Engineer: The target is the (2Fe-2S) ferredoxin domain-containing protein from Dielma fastidiosa: MVTIEICIGSSCFVKGSNEVVELLKNYIAEHHLEEKVQLKGAFCMGQCTKGLGIKVNGKILEGATLYNVVDLLEPELKELL

The starting antibody Fv, numbered sequentially along its heavy (H:) and light (L:) chains, is: VH: QVQLVQSGAEVKKPGSSVKVSCKASGGSISTYPTSWVRQAPGQGLEWMGWIFPLFDMTNYAQKFQGRVIITADESSNTAYMELNSLKSEDTAVYYCAKMGRLSESEDDDGFYAVFDIWGQGTMVTVSS VL: DIVLTQTPLSLPVSLGDQASISCRSSQSLVDSDGYTYLHWYLQKPGQSPKLLIYKVSNRASGVPDRFSGSGSGTDFTLKISRVEAEDLGVYFCSQALNMESLTFGAGTKLELK

Here is the predicted structure of the unmutated complex.
């Protein structure tokens, strides 16, 4: 089980969070990952960044944006694909 | 674009409960928080709580904790707000509102927690 | 809870006037990211509120440039450079510094003299 955490609080910024959530939900469905990947919300990720607040199994995806989030996730998901 | 349509006006007796619905179209309610905000006649706006269905998360204003229940049904794309133990001071218009991001700039990097889409409001009158 | 105090509560104007509405916060609305989580809504007579200004000074889509927001920390101002009939209604400031407690100002009614 791979856990993807998305920051949803105003104190933990998530750039384009609604759009990223929809993108990731569709990605999980398209690759049949519903039983292997869990999306979770979080208010605080323990690090103040000005980027998209995303963690994969506790690892911060540095520099994440709506435009690169899938590319950043794929190395972390490669064993499931 | 998301649109929110609420259920019709209700007249209730003190001590009863009301459940207001908020049906969304143009997007899934699972992927954003939906808030409930009320406005008593001639008064200001009062936030009651929100639900974020994808994460199974709810959050209630302290004033309403224990009296309000906010739920969502993803199959009908509808959010609900139930207020229990009604009193005359609960007479108000009840709004649902989508919370979200409004930035269209590539360099804008935040979720701003704005109420960007509002339902039309539901008048709830509590009288004996 | 963060208290937002709006002044004035009623603002009578003639069409074409400038208008200025104040919102003062009981504590700073600047988050650790450097952004300020102060928003403005307009509720026209008989309508739901609509987002007008977000993050102090950013106009929402479709909002005319005669609306401007300014301020910092705890003191904020909404200005209308030339009031039109469609601008009449109640203006609310709102803070969203903390997703666990959202608050509004009491409102400022912009109305004809």
């Amino acid at each position: 089980m791979v856990t993807i955490e998305i920051c949803i609080g105003s104190s933990c910024f998530v750039k384009g969070s609604n759009e990223v959530v929809e993108l990731l939900k569709n990605y999980i469905a398209e690759h049949h990952l519903e039983e292997k990947v869990q999306l979770k919300g979080a208010f605080c990720m323990g690090q103040c960044t000005k980027g998209l607040g995303i963690k994969v199994n506790g690892k911060i995806l540095e520099g994440a944006t709506l435009y690169n989030v899938v590319d950043l996730l794929e190395p972390e998901l490669k064993e499931l694909l | 674009q998301v649109q929110l349509v609420q259920s019709g006006a209700e007249v209730k007796k003190p001590g009863s409960s009301v459940k207001v619905s908020c049906k969304a179209s143009g997007g899934s309610i699972s992927t954003y928080p939906t808030s409930w905000v009320r406005q008593a006649p001639g008064q200001g706006l009062e936030w009651m709580g929100w639900i974020f269905p994808l994460f199974d998360m709810t959050n209630y204003a302290q004033k309403f904790q224990g009296r309000v229940i906010i739920t969502a049904d993803e199959s009908s794309n509808t959010a609900y707000m139930e207020l229990n133990s009604l009193k005359s001071e609960d007479t108000a218009v009840y709004y649902c509102a989508k919370m979200g991001r409004l930035s269209e700039s590539e360099d804008d990097d935040g979720f701003y927690a704005v109420f960007d889409i509002w339902g039309q409001g539901t008048m709830v009158t509590v009288s004996s | 809870d963060i208290v937002l105090t709006q002044t004035p509560l009623s603002l009578p104007v003639s069409l074409g006037d400038q208008a200025s509405i104040s919102c003062r916060s009981s504590q700073s609305l600047v988050d650790s990211d450097g952004y300020t989580y102060l928003h403005w809504y307009l509720q026209k007579p008989g309508q739901s509120p609509k987002l007008l200004i977000y993050k102090v000074s950013n106009r929402a889509s479709g909002v005319p440039d005669r609306f401007s927001g300014s301020g910092s920390g705890t003191d904020f101002t909404l200005k209308i450079s030339r009031v039109e009939a469609e601008d009449l209604g109640v203006y609310f400031c709102s803070q969203a510094l903390n997703m666990e407690s959202l608050t509004f100002g009491a409102g400022t009614k912009l109305e004809l003299k």

Analyst: Every structure and outcome here is a computed prediction, untested by experiment.

Engineer: What does L:D33S do?

Analyst: Predicted binding is essentially unchanged. With either aspartate or serine at this CDR-L1 position, the antibody cannot be placed reliably on the target, so the starting design stays.

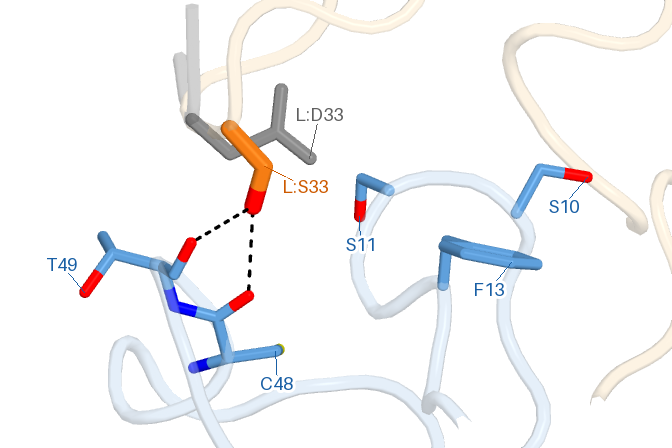
L:D33S with target residues including Ser10 and Ser11, the old side chain gray, the new one orange and the target blue. In every panel, a dashed line is a polar contact in that particular model; only those that persist from model to model count as bonds in the text.

Engineer: And threonine there, L:D33T?

Analyst: That also leaves predicted binding about unchanged. There is still no trustworthy pose to interpret, and L:Asp33 remains.

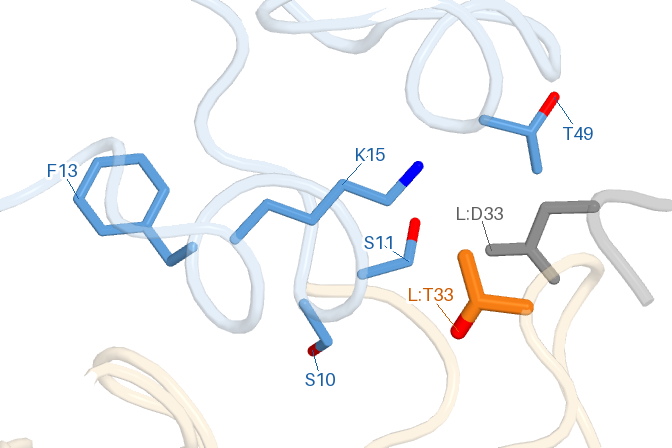
L:D33T with target Ser10, Ser11, Phe13, Lys15 and Thr49.

Engineer: What about H:L54N in CDR-H2?

Analyst: Predicted binding is improved, making this the best design so far. A credible pose emerges, with H:Asn54 resting against target Val21 and hydrogen bonding to target Glu22 and Lys25. Its amide probably suits these charged helix residues because it can both donate and accept hydrogen bonds, which leucine's side chain cannot.

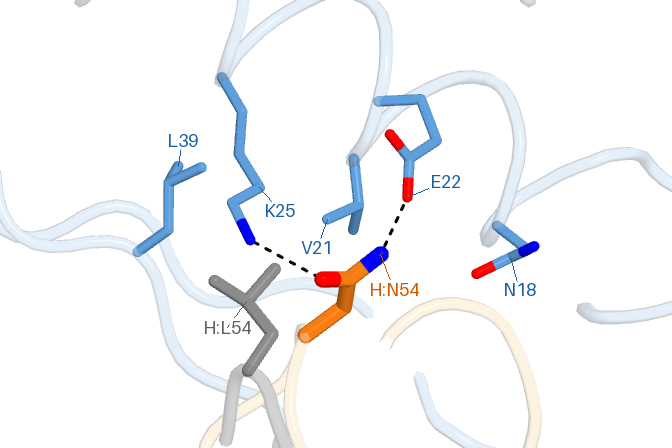
L54N on the heavy chain with target Asn18, Val21, Glu22 and Lys25.

Engineer: How does H:N54M compare?

Analyst: Predicted binding is greatly reduced. Methionine cannot reproduce the amide's hydrogen bonds, and the pose becomes uncertain, as with leucine. The site seems to need a polar group, so H:Asn54 stays.

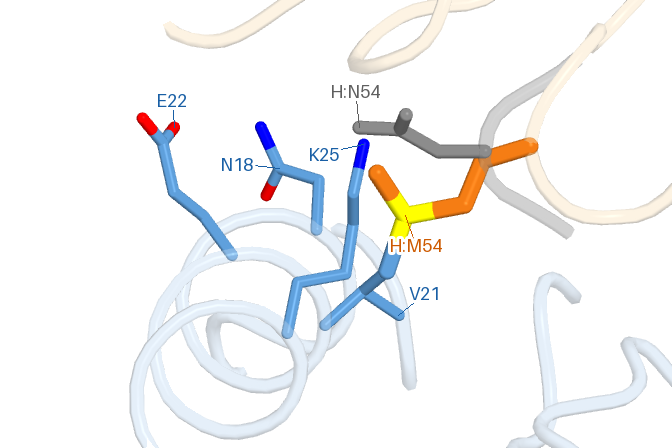
H:N54M with target Asn18, Val21, Glu22 and Lys25.

Engineer: What comes of H:P53L together with H:D109L?

Analyst: The pair improves predicted binding, and both carry forward. Position H:53 in CDR-H2 has no lasting target contact either way. In CDR-H3, H:Leu109 forms a main-chain hydrogen bond with the backbone of target Val14, where aspartate had no stable contact. H:Phe55 also gains packing against target Phe13. The loops may sit better, but neither swap can be credited alone.

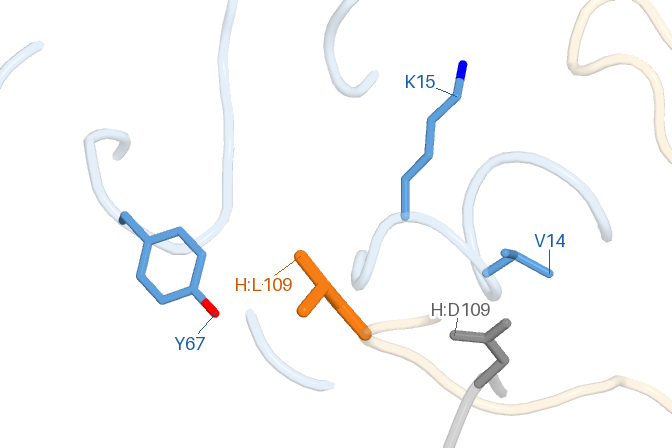
H:D109L with target Val14, Lys15 and Tyr67, the old binder overlaid on the new pose.

Engineer: What happens with L:N98Q in CDR-L3?

Analyst: Predicted binding is reduced, so L:Asn98 is retained. Neither amide consistently reaches the target, and although H:Phe55 picks up target Ser17, the contacts do not explain the decline.

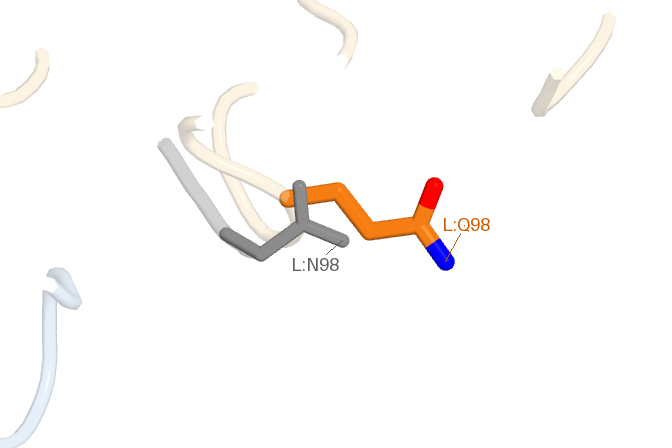
L:N98Q, with no target residue near enough to draw.

Engineer: And L:D31N in CDR-L1?

Analyst: This design has roughly unchanged predicted binding. Aspartate grazes target Ser11, whereas asparagine hydrogen bonds to target Ser10. A neutral residue of similar size appears tolerated, but the best design so far keeps L:Asp31.

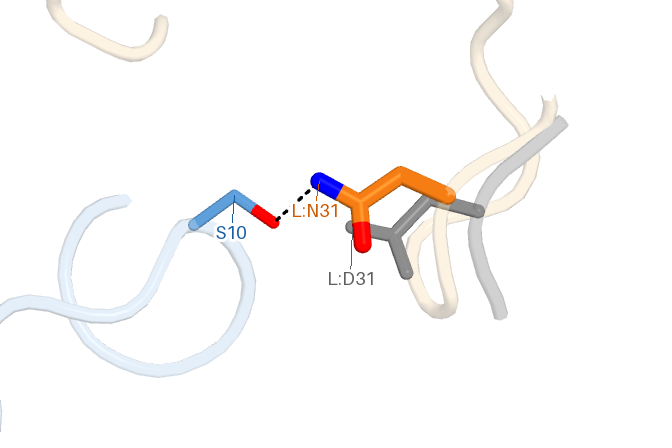
L:D31N with target Ser10, the old binder overlaid on the new pose.

Engineer: What about its neighbor, L:S32G?

Analyst: It reduces predicted binding and is dropped. A faint contact with target Cys48 gives way to an equally faint one with target Thr49, while H:Phe55 gains target Ser17. Glycine may loosen the loop, though the contacts offer little explanation.

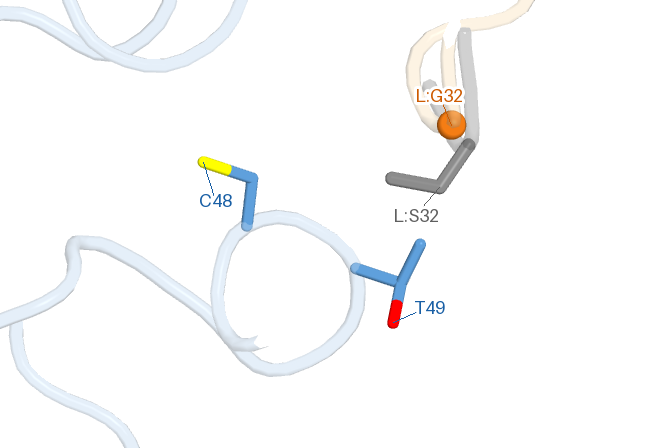
L:S32G with target Cys48 and Thr49.

Engineer: How does L:E100V fare in CDR-L3?

Analyst: Predicted binding is reduced, and glutamate stays. Both side chains lie against target Phe43, so the contacts give no clear cause. A hydrophobic replacement is not automatically a better partner for an aromatic ring.

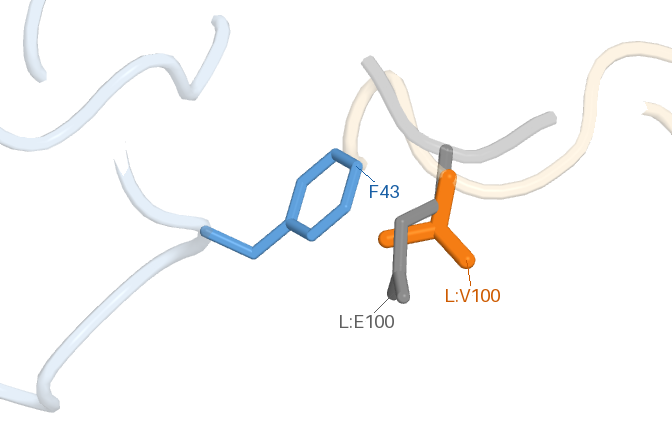
L:E100V with target Phe43.

Engineer: Suppose H:D108I is combined with L:S32T?

Analyst: Together they reduce predicted binding, so neither is kept. H:Asp108 in CDR-H3 leans on target Val14, but isoleucine makes no lasting contact. L:Thr32 hydrogen bonds to target Ser11, where serine only brushed target Cys48, and H:Phe55 gains target Ser17. The lost packing may outweigh these gains, but the swaps' effects cannot be separated.

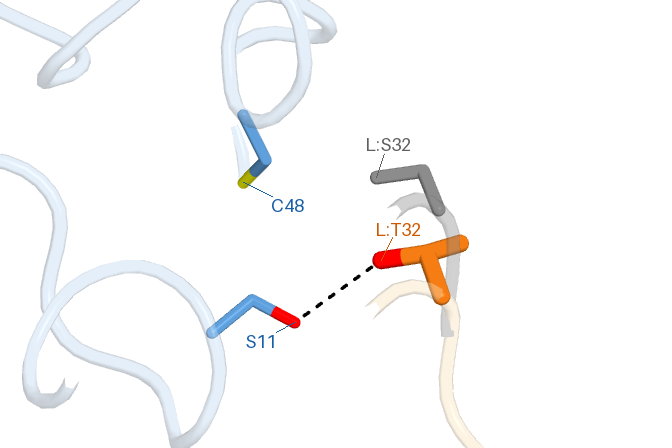
L:S32T with target Ser11 and Cys48.

Engineer: What about H:L53P with H:L109G?

Analyst: Predicted binding is sharply reduced, and both leucines stay. Position H:53 still has no steady contact. H:Gly109 only skims target Phe13 and Val14, losing the backbone hydrogen bond. H:Phe55 loses target Asn18, although L:Met99 gains target Phe43. Leucine may support a CDR-H3 shape that glycine and aspartate do not, but the restored proline could matter too.

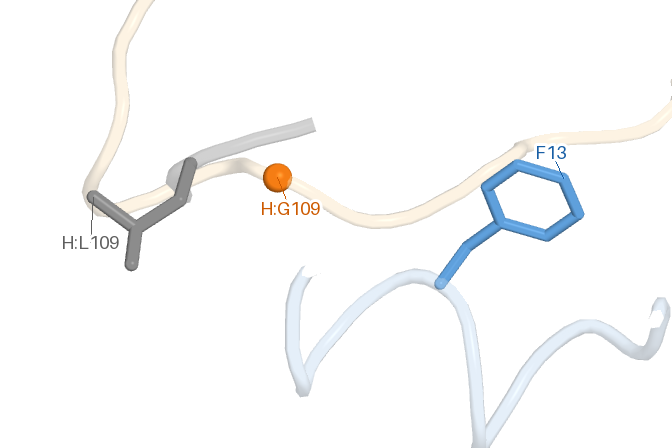
H:L109G with target Phe13, the old binder overlaid on the new pose.

Engineer: What does H:F52P do in CDR-H2?

Analyst: It greatly reduces predicted binding. H:Phe52 sits against target Ile8 and Phe13, and with proline there is no reliable pose. Removing the ring from this hydrophobic patch, constraining the backbone, or both could be responsible. Phenylalanine is retained.

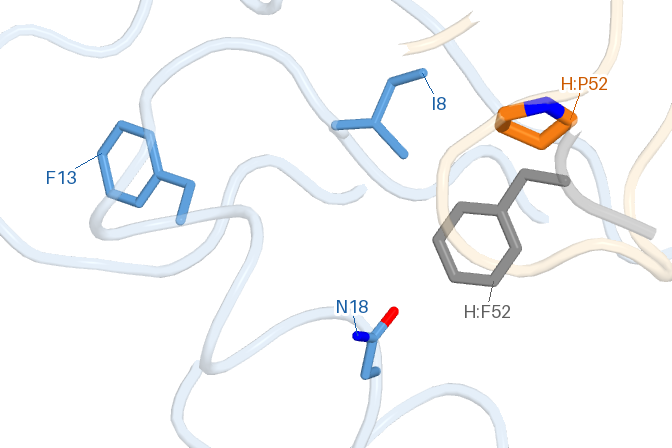
H:F52P with target Ile8, Phe13 and Asn18.

Engineer: And H:A113V in CDR-H3?

Analyst: Predicted binding is improved, and this becomes the best design so far. Alanine scarcely reaches target Ser10, while valine packs against it, probably filling a small gap. H:Phe52 also gains contact with target Asn18, and H:Phe55 with target Ser17.

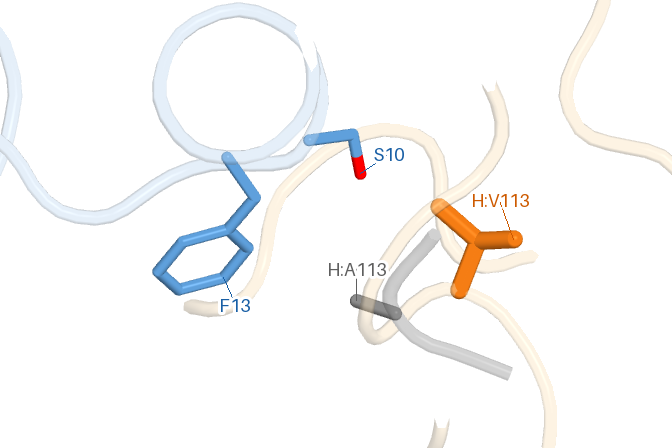
H:A113V with target Ser10 and Phe13.

Engineer: What about H:V114T next door?

Analyst: With threonine, predicted binding is reduced, so H:Val114 stays. Neither residue holds a target contact, leaving the cause unclear. A hydroxyl in place of a methyl might disturb the antibody's own packing.

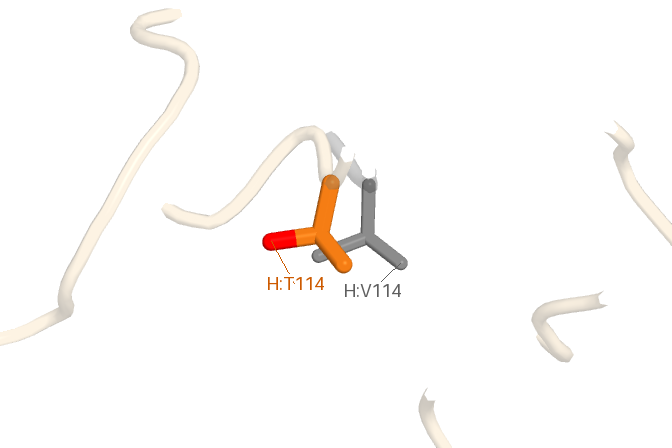
H:V114T, with no target residue near enough to draw.

Engineer: How does L:D31R turn out?

Analyst: Predicted binding is strongly reduced, and the swap is discarded. Aspartate's light contacts with target Ser10 and Ser11 disappear. H:Phe52 also loses target Asn18, and H:Phe55 loses target Phe13 and Asn18. Since neutral asparagine was tolerated, arginine's bulk or positive charge is a likelier cause than the missing negative charge.

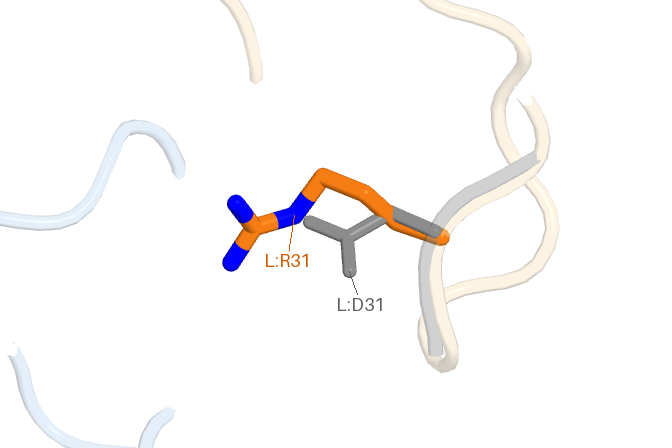
L:D31R, the old binder overlaid on the new pose, with no target residue near enough to draw.

Engineer: What follows from H:N59W plus L:Y37L?

Analyst: Predicted binding is improved, and both join the best design so far. In CDR-H2, H:Trp59 meets target Phe43 as asparagine did, but offers a broad aromatic face. In CDR-L1, L:Leu37 only grazes target Ser10, which tyrosine packed against. L:Asp31 gains a hydrogen bond to that serine as the L:Ala96 backbone loses its own. H:Phe111 loses target Phe13, and L:Met99 loses target Gly9. This design alone cannot show which swap helps.

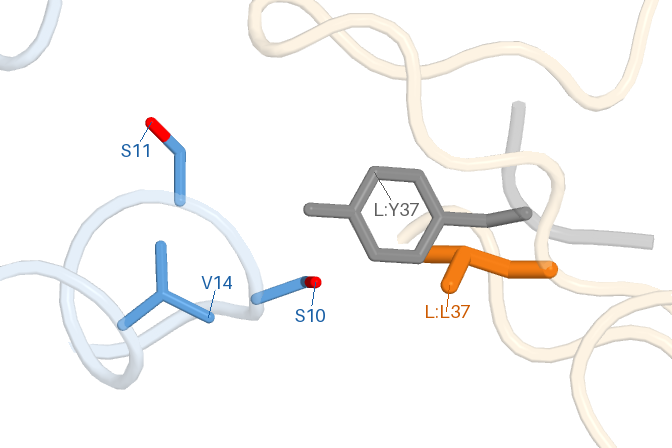
L:Y37L with target Ser10, Ser11 and Val14.

Engineer: And H:F55Y with L:E100Y?

Analyst: This pair reduces predicted binding severely, and neither is kept. In CDR-H2, H:Tyr55 preserves packing with target Ile6, Ile8, Val21 and Gly41, and the backbone bond to that glycine. It trades packing with target Phe13, Ser17 and Asn18 for hydrogen bonds to Ser17 and the Asn18 backbone. L:Tyr100, like glutamate, contacts target Phe43. H:Met57 gains target Ala42, but H:Asn54 and H:Tyr112 lose a hydrogen bond and packing, respectively, with target Asn18, and H:Val113 loses target Phe13. The hydroxyl of H:Tyr55 may fit this largely hydrophobic pocket poorly, though L:Tyr100 could contribute.

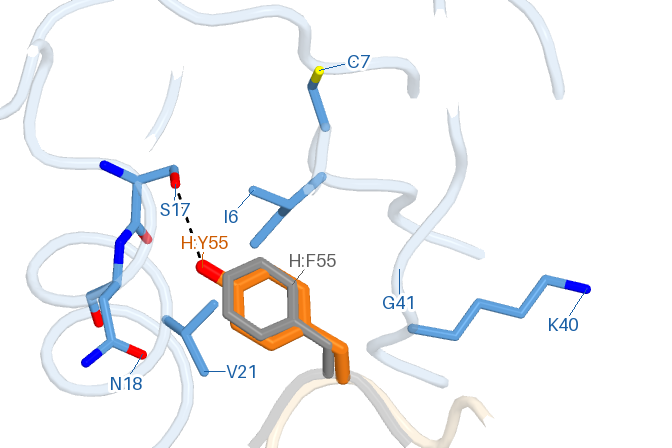
H:F55Y with target residues including Ile6, Ser17, Asn18, Val21 and Gly41.

Engineer: What does H:W59N do?

Analyst: Predicted binding is greatly reduced, so tryptophan stays. Asparagine still touches target Phe43, but H:Phe52 loses target Asn18, H:Val113 loses target Phe13, and L:Asp31 loses its hydrogen bond to target Ser10. With L:Leu37 held constant, this isolates H:Trp59 as important, perhaps because its large ring steadies the whole pose.

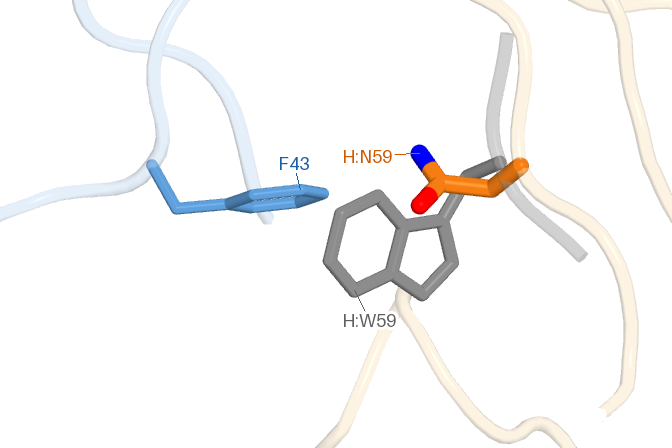
H:W59N with target Phe43.

Engineer: Which design is best overall?

Analyst: The one carrying H:P53L, H:L54N, H:N59W, H:D109L, H:A113V and L:Y37L. Its predicted binding is greatly improved over the start, and its interface is modelled with confidence: VH: QVQLVQSGAEVKKPGSSVKVSCKASGGSISTYPTSWVRQAPGQGLEWMGWIFLNFDMTWYAQKFQGRVIITADESSNTAYMELNSLKSEDTAVYYCAKMGRLSESEDDLGFYVVFDIWGQGTMVTVSS VL: DIVLTQTPLSLPVSLGDQASISCRSSQSLVDSDGYTLLHWYLQKPGQSPKLLIYKVSNRASGVPDRFSGSGSGTDFTLKISRVEAEDLGVYFCSQALNMESLTFGAGTKLELK

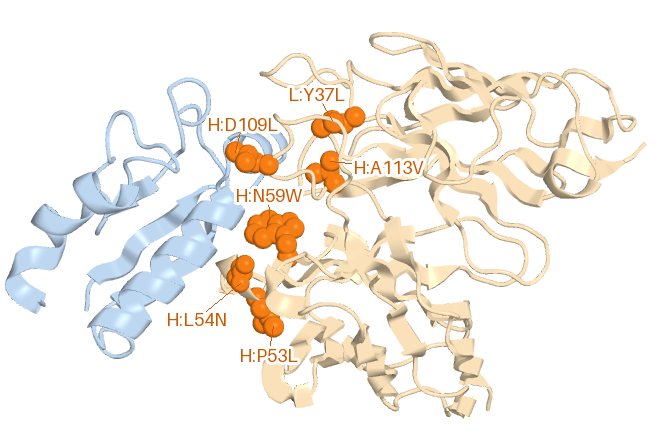
The whole final complex, with the target pale blue, the binder pale orange and side chains that differ from the start as orange spheres.

Engineer: So what does this target want from a binder?

Analyst: The predictions favor an aromatic core in CDR-H2. H:Phe55 nestles among target Ile6, Ile8, Phe13 and Val21 and pairs backbones with target Gly41. H:Phe52 covers target Ile8 and Phe13, while H:Trp50, H:Met57 and the large ring of H:Trp59 meet target Phe43, alongside L:Glu100.

Around that core, they favor polar partners: the amide of H:Asn54 for target Asn18, Glu22 and Lys25, H:Tyr112 for target Asn18, and H:Arg101 in a salt bridge with target Glu19. Short polar residues at L:31 to L:33 hydrogen bond to target Ser10 and Ser11, and compact, hydrophobic H:Val113 fits against target Ser10 and Phe13.

They disfavor leucine or methionine at H:54, proline at H:52, asparagine at H:59, arginine at L:31, glycine at L:32 and valine at L:100. Tyrosine at H:55, isoleucine at H:108 and glycine at H:109 are suspect, though each appears only in a pair. The predictions also favor keeping L:Asn98 and H:Val114, where even conservative swaps are costly despite no steady contact with the target.